The site on this Imm33-like domain-containing protein from bacteria posed a mixed chemical problem. Exposed leucines and aromatic rings lay among acidic side chains, an arginine and stretches of loop backbone, so a binder had to cover nonpolar surface without leaving buried polar groups unpaired. All structures and binding effects described here were computed, and none is an experimental finding.

Target sequence: MNWNLQQQRQKAFCEAMSSEFYAVAPDQKVGISRNILEAALPIYGLRIAPEGDSNGWYIWAGRELSLFEDFFLPLHVKHLDDWSPDVVKFLALAPGWRFIKAGDYENVWFDENLLPPGNVADQA

Starting nanobody: QLQLVESGGGLVQAGGSMRLSCAASGSISGVIMGWHRQAPGKQRELVAAILSDYANYDDSVKGRFTISRDNTKNTVYLQMNSLKVEDTAVYYCARSKSLLTYDYYWGQGTQVTVSS

Each mutant was built on and compared with the incumbent, the best design at that point. Numbering is sequential along each chain, and residues are the binder's unless marked as the target's.

## Mutant 1

G30R/S52R/Y57V altered S52, which hydrogen-bonded to target R98, and two residues with only glancing contacts. The mutant was predicted to bind far less strongly than the starting design. No reliable complex emerged, although R52 may have repelled target R98.

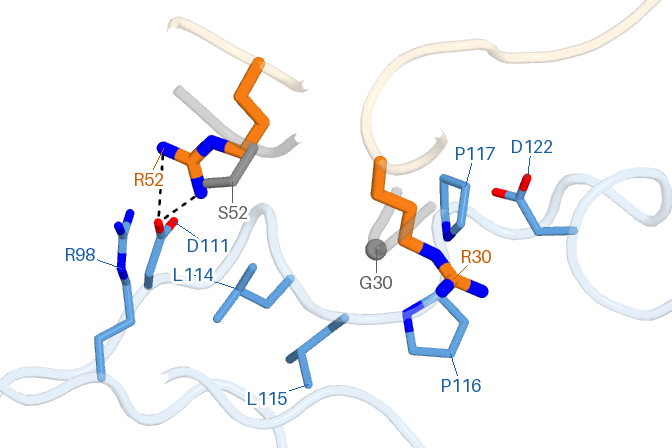
S52R and G30R near target R98, D111 and L114, with old side chains gray, new ones orange and target residues blue. Throughout, dashed lines are the polar contacts of just the one model drawn; the text follows the consensus of the predictions, so the two can differ.

## Mutant 2

I50L/D53N/Y54R changed CDR2, where I50 grazed target L67, D53 formed a salt bridge with target R98, and Y54 lay against target W60, L65 and R98. Predicted affinity sank far below the incumbent's. The pose was uncertain, but removing an acid and adding a cation beside an arginine was plausibly unfavorable.

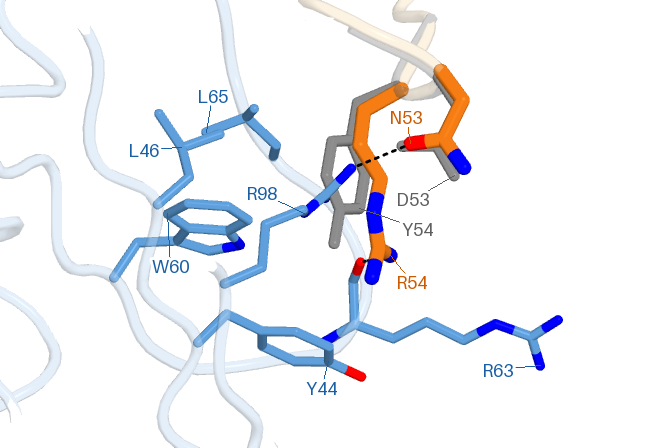
Y54R and D53N near target W60, L65 and R98.

## Mutant 3

Before S27D/S52Y/L100D, S27 touched target P116, S52 bonded to target R98, and L100 covered target Y58, F72 and P74. With these substitutions, modelled binding weakened sharply. Y52 reached target I48, N113 and L114, but D100 kept only target P74, and hydrogen bonds to the backbone of target N113 and L115 disappeared. Aspartate probably suited the aromatic patch poorly.

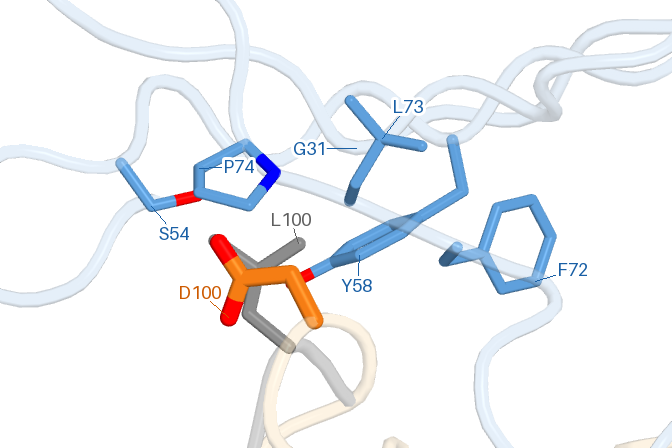
L100D near target Y58, F72 and P74.

## Mutant 4

L51Y/Y54V/L99M replaced the side chains covering target L65 and L67 (L51), target W60, L65 and R98 (Y54), and target I48 and Y58 (L99). The mutant was expected to bind far less avidly than the incumbent. It could not be placed reliably; valine presumably could supply neither the reach nor the hydrogen bond of Y54.

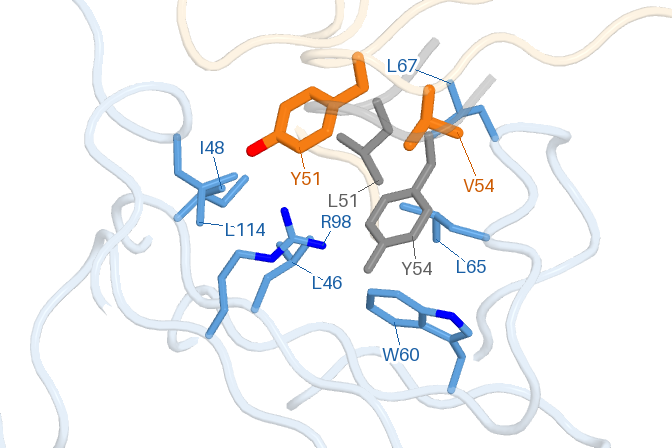
Y54V and L51Y near target W60, L65, L67 and R98.

## Mutant 5

D53E/N56S/Y102G lengthened the acid paired with target R98, shortened N56, which bonded to the backbone of target L65, and removed a ring from target L67 and E69. In the model, this left the nanobody far better at binding, and it became the incumbent.

E53 kept the salt bridge despite approaching target D111, S56 bonded to the backbone of target L67, and G102 made no lasting contact. G30 gained a backbone hydrogen bond with target N113 and R95 a salt bridge with target E51, while S29 released target L115. The longer acid may have let the binder reseat, although no substitution was tested alone.

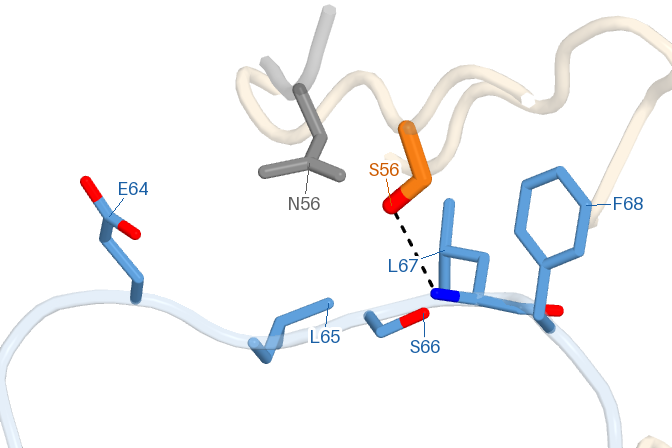
N56S beside target L65, S66, L67 and F68.

## Mutant 6

S29D/S56A/Y105N removed the S56 hydroxyl beside target L67 and changed residues that skimmed target N113–P117 (S29) and target E51 (Y105). The mutant was computed to bind less strongly than the incumbent. A56 still lay against target L67 and F68 but made no hydrogen bond, a plausible source of the loss.

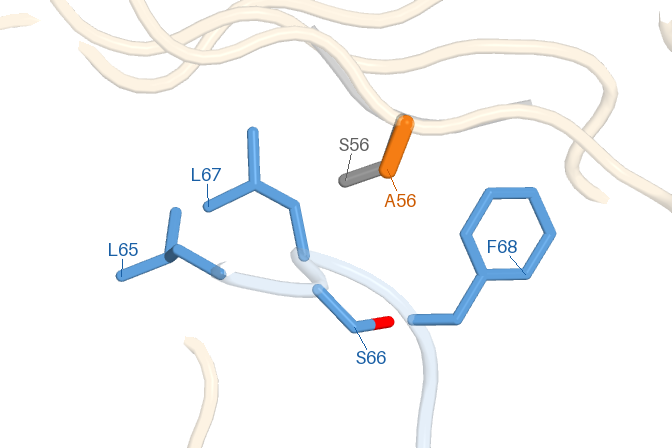
S56A beside target S66, L67 and F68.

## Mutant 7

S29I/L51F/L99W enlarged the loosely engaged S29 and two leucines: L51 on target L46 and L67, and L99 on target Y58, L67 and F72. Predicted affinity fell below the incumbent's. All three new side chains found nonpolar partners, but the bonds from G30 to target N113 and R95 to target E51 were lost, suggesting that bulk displaced the binder.

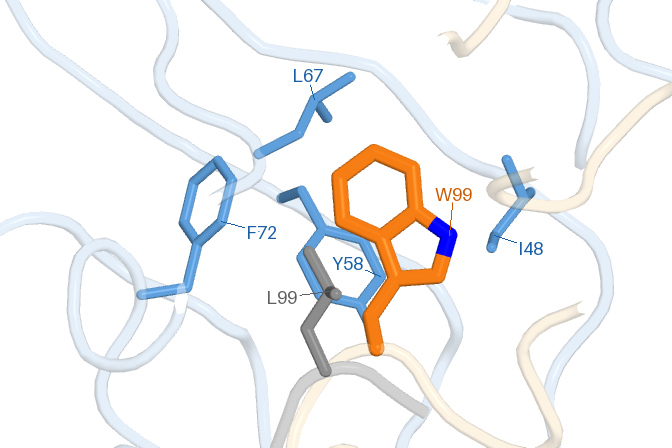
L99W near target I48, Y58, L67 and F72.

## Mutant 8

G30N/L51Y/S98K changed the glycine bonded to target N113, the leucine on target L46 and L67, and a serine brushing target S54 and Y58. With these substitutions, computed binding weakened greatly. No dependable pose was obtained, so crowding at positions 30 and 51 remained a conjecture.

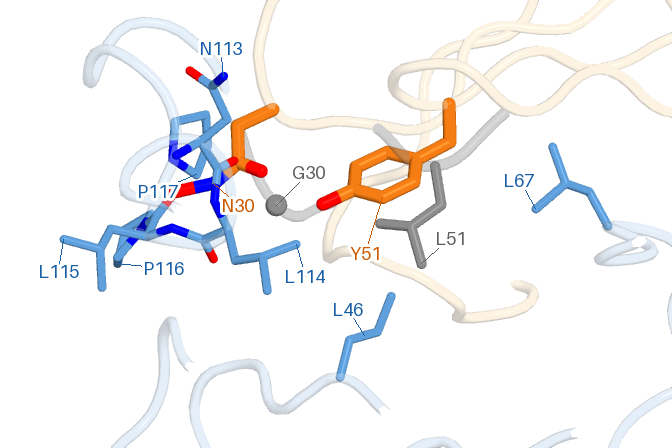
G30N and L51Y near target L46, L67 and N113.

## Mutant 9

Before I32L/K97S/D103N, I32 touched target I48, K97 grazed target E51, and D103 had no steady partner. The mutant was expected to bind about as well as the incumbent, which was retained. L32 moved to target L67, and S97 and S98 met target E51, perhaps offsetting the loss of the R95 salt bridge.

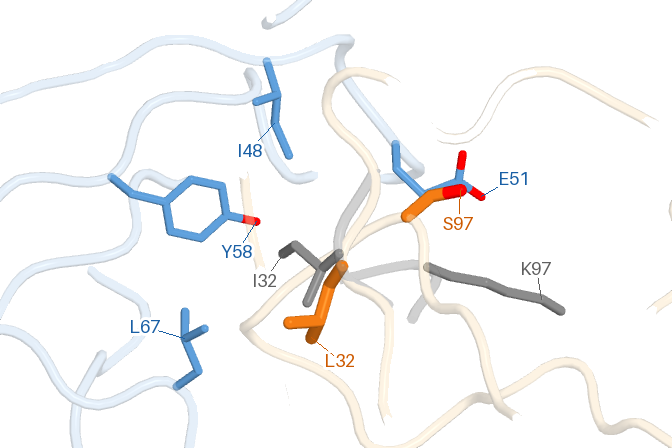
I32L and K97S near target I48, E51 and L67.

## Mutant 10

S56D/D58E/K97E affected S56 on target L67 and F68, D58 on target F68, and K97 near target E51. In the model, it left the nanobody worse at binding. D56 added a hydrogen bond to target S66, but E97 sat against target E51 and the R95 salt bridge vanished, consistent with charge repulsion.

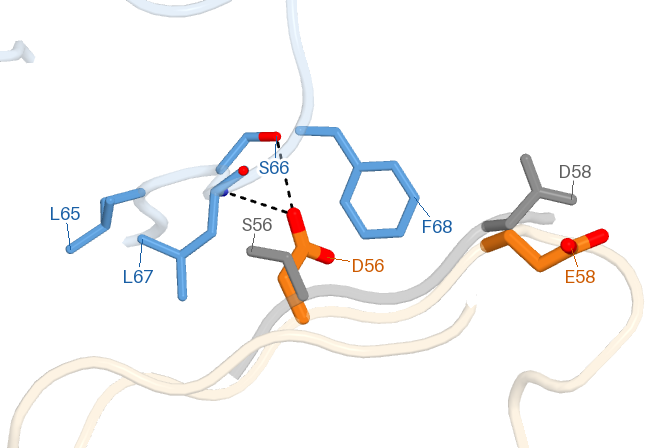
S56D and D58E beside target S66, L67 and F68.

## Mutant 11

G30S/S98R/T101R replaced the glycine bonded to target N113 and two CDR3 residues at the fringe of target D53, S54 and Y58. The mutant was predicted to bind far less strongly than the incumbent. Neither arginine found a stable partner, and S30 lost the backbone bond, suggesting that even a small side chain fitted poorly there.

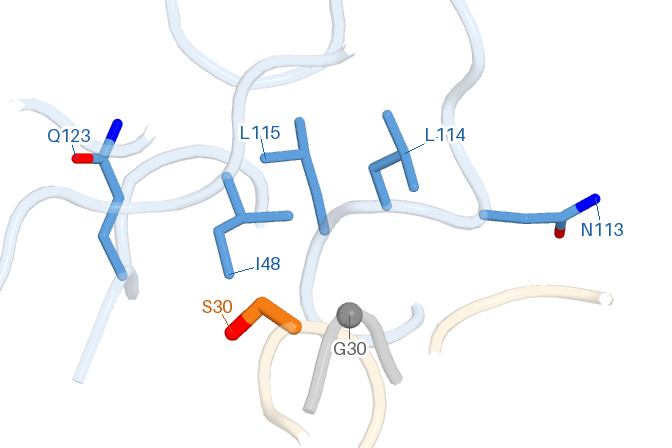
G30S near target I48, N113 and L114.

## Mutant 12

L51F/E53D/G102Y enlarged the leucine on target L46 and L67, shortened the acid paired with target R98, and restored tyrosine at a position without contacts. Computed affinity dropped far below the incumbent's. D53 kept its salt bridge, F51 added target I48, and Y102 engaged target E69 and F72, yet G30 and R95 lost their bonds. The shorter acid or the bulkier F51 may have undone the seating of mutant 5.

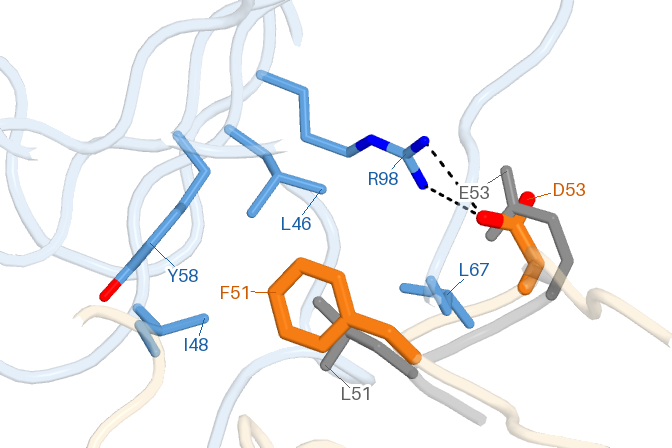
L51F and E53D near target L46, I48, L67 and R98.

## Mutant 13

L51H/S56K/L100F replaced two residues contacting target L67 and the leucine on target G31, F72 and P74. With these substitutions, predicted binding weakened severely. The complex was too uncertain for its contacts to explain why.

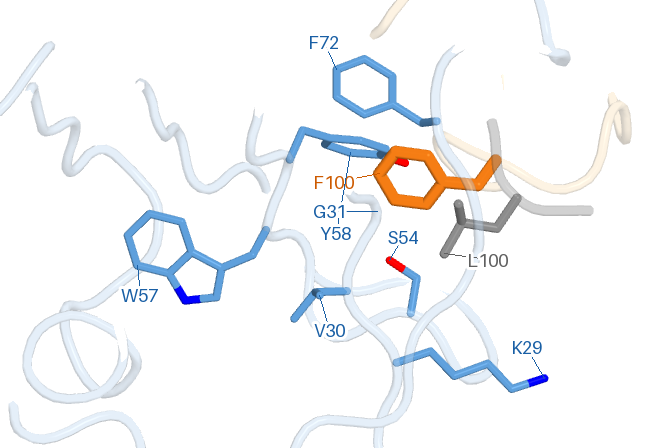
L100F, overlaid on the incumbent's pose, near target G31, Y58 and F72.

## Mutant 14

Before S52D/S98Y/Y104K, S52 skimmed target R98, D111 and L114, S98 skimmed target S54 and Y58, and Y104 had no steady contact. The mutant was expected to bind far less avidly than the incumbent. Y98 bonded to target D53, and D52 paired with target R98 but approached target D111. That repulsion and the loss of the G30 backbone bond may have outweighed the gains.

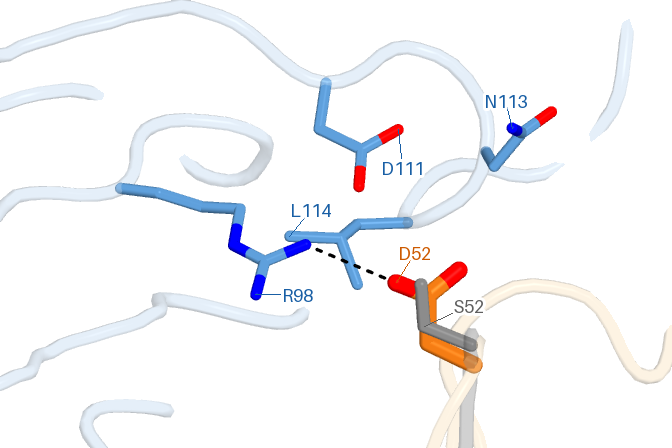
S52D near target R98, D111 and L114.

## Mutant 15

Y54W/R95G/G102F changed the tyrosine contacting target W60, L65 and R98, the arginine paired with target E51, and the unengaged G102. In the model, it left the nanobody no better or worse at binding and was not carried forward. W54 spread onto target L46 and F102 met target E69, so added packing possibly compensated for the missing salt bridge.

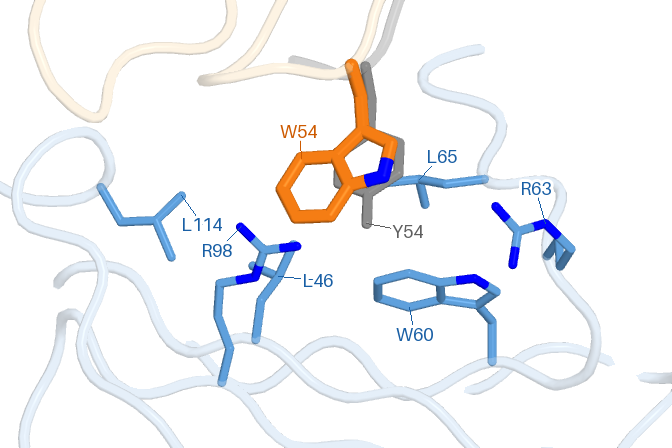
Y54W near target L46, W60, L65 and R98.

## Mutant 16

A49R/Y54F/G102I enlarged an alanine on target L67, removed the tyrosine hydroxyl beside target R98, and replaced the unengaged G102. The mutant was computed to bind far less strongly than the incumbent. R49 bonded to the backbone of target L67, but F54 packed without a hydrogen bond, I102 found no partner, and G30 released target N113. The long arginine may have shifted the binder.

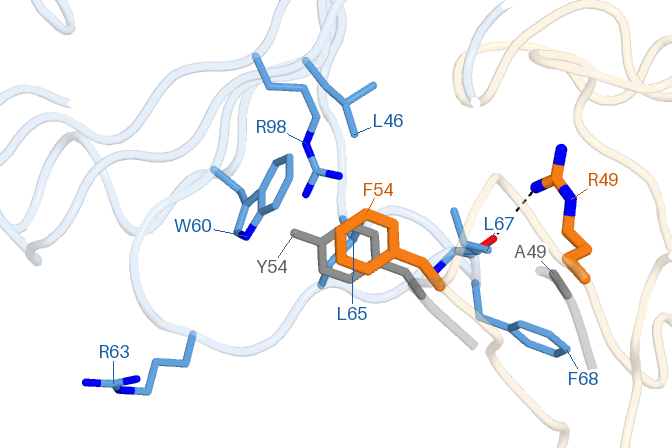
Y54F and A49R near target W60, L67, F68 and R98.

## Mutant 17

I32S/L99W/L100H altered I32, on target I48, and the leucine pair covering target Y58, F72 and P74. Predicted affinity sank below the incumbent's. W99 spread widely over that patch, but H100 kept only target P74 and S32 merely grazed target L67. One large ring apparently could not replace several fitted aliphatic side chains.

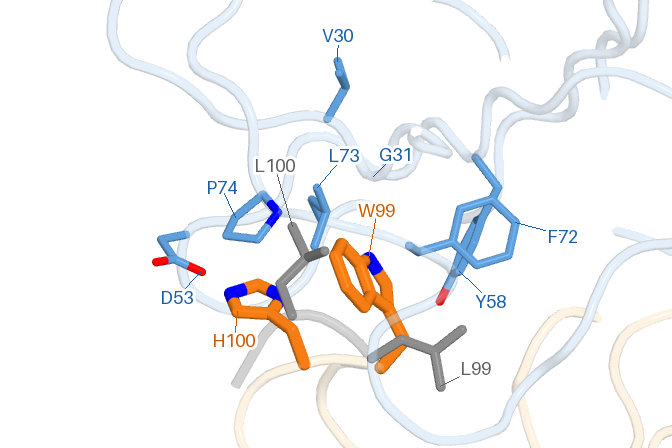
L99W and L100H near target Y58, F72, L73 and P74.

## Mutant 18

S56N/Y57E/G102Y changed the serine bonded to target L67, a tyrosine brushing target F68, and the unengaged G102. With these substitutions, modelled binding improved, and the mutant became the incumbent. N56 bonded to the backbone of both target L65 and L67, and Y102 rested on target E69. Both may have helped; E57 only grazed target F68, so the contacts did not reveal its role.

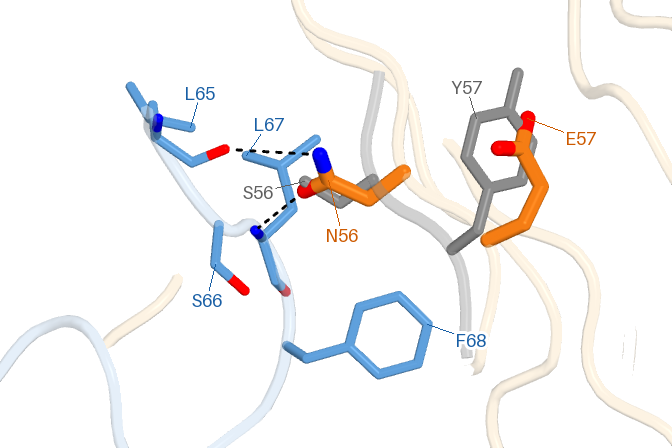
S56N and Y57E beside target L65, S66, L67 and F68.

## Mutant 19

S27G/Y54L/E57D shortened S27 on target P116, Y54 against target L46, W60, L65 and R98, and E57 near target F68. The mutant was expected to bind less avidly than the incumbent. L54 reached only target L65, G27 left target P116, and the R95 salt bridge was lost. Leucine was probably too small to stand in for the ring.

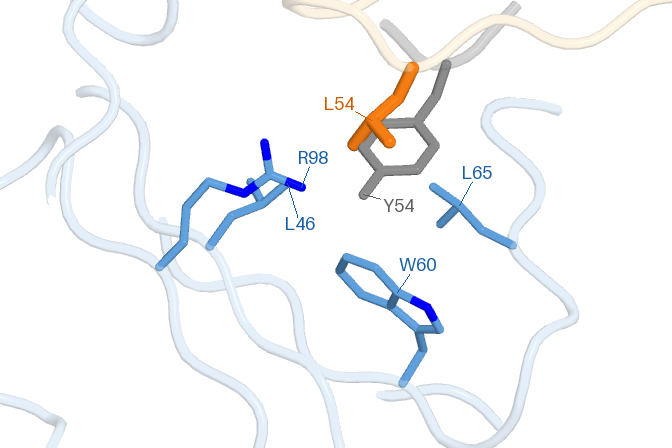
Y54L near target L46, W60, L65 and R98.

## The design and the site

Mutant 18 ranked best overall and was predicted to bind far more strongly than the start, with a confidently modelled interface.

Final sequence: QLQLVESGGGLVQAGGSMRLSCAASGSISGVIMGWHRQAPGKQRELVAAILSEYANEDDSVKGRFTISRDNTKNTVYLQMNSLKVEDTAVYYCARSKSLLTYDYYWGQGTQVTVSS

Because N56 and Y102 had been restored, it differed from the start only by D53E/Y57E. Mutants 5 and 12 pointed to E53 as the likelier contributor, although neither isolated it.

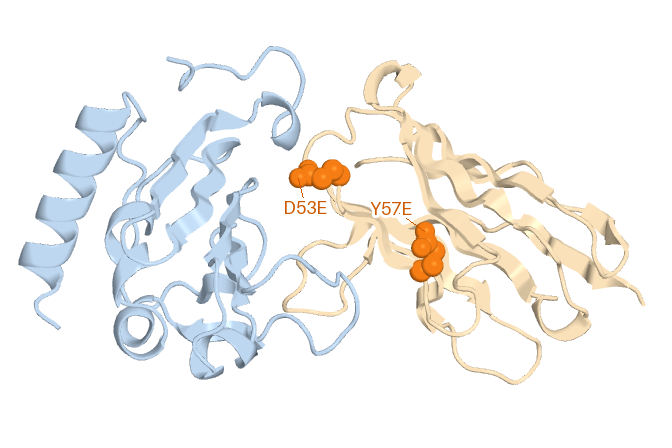
The final complex, with the target pale blue, the binder pale orange and the D53E/Y57E side chains as orange spheres.

The predictions favored an interface centered on CDR2: glutamate at 53 against target R98, tyrosine (or possibly tryptophan) at 54 over target W60 and L65, and asparagine at 56 to bond with the backbone of target L65 and L67. Compact nonpolar A49 and L51 suited target L67. On either side, glycine at 30 allowed a backbone bond with target N113, and leucines at 99 and 100 covered target Y58, F72 and P74. R95 paired with target E51, although two mutants held level without that bridge.

The substitutions to avoid, inferred from mutants that each carried several, were side chains at 30, rings at 51, nonaromatic residues at 54, bulky or polar replacements for the CDR3 leucines, and acids at 52 or 97 facing target D111 or E51. The predictions favored side chains sized to preserve the backbone hydrogen bonds over those that simply touched more of the target.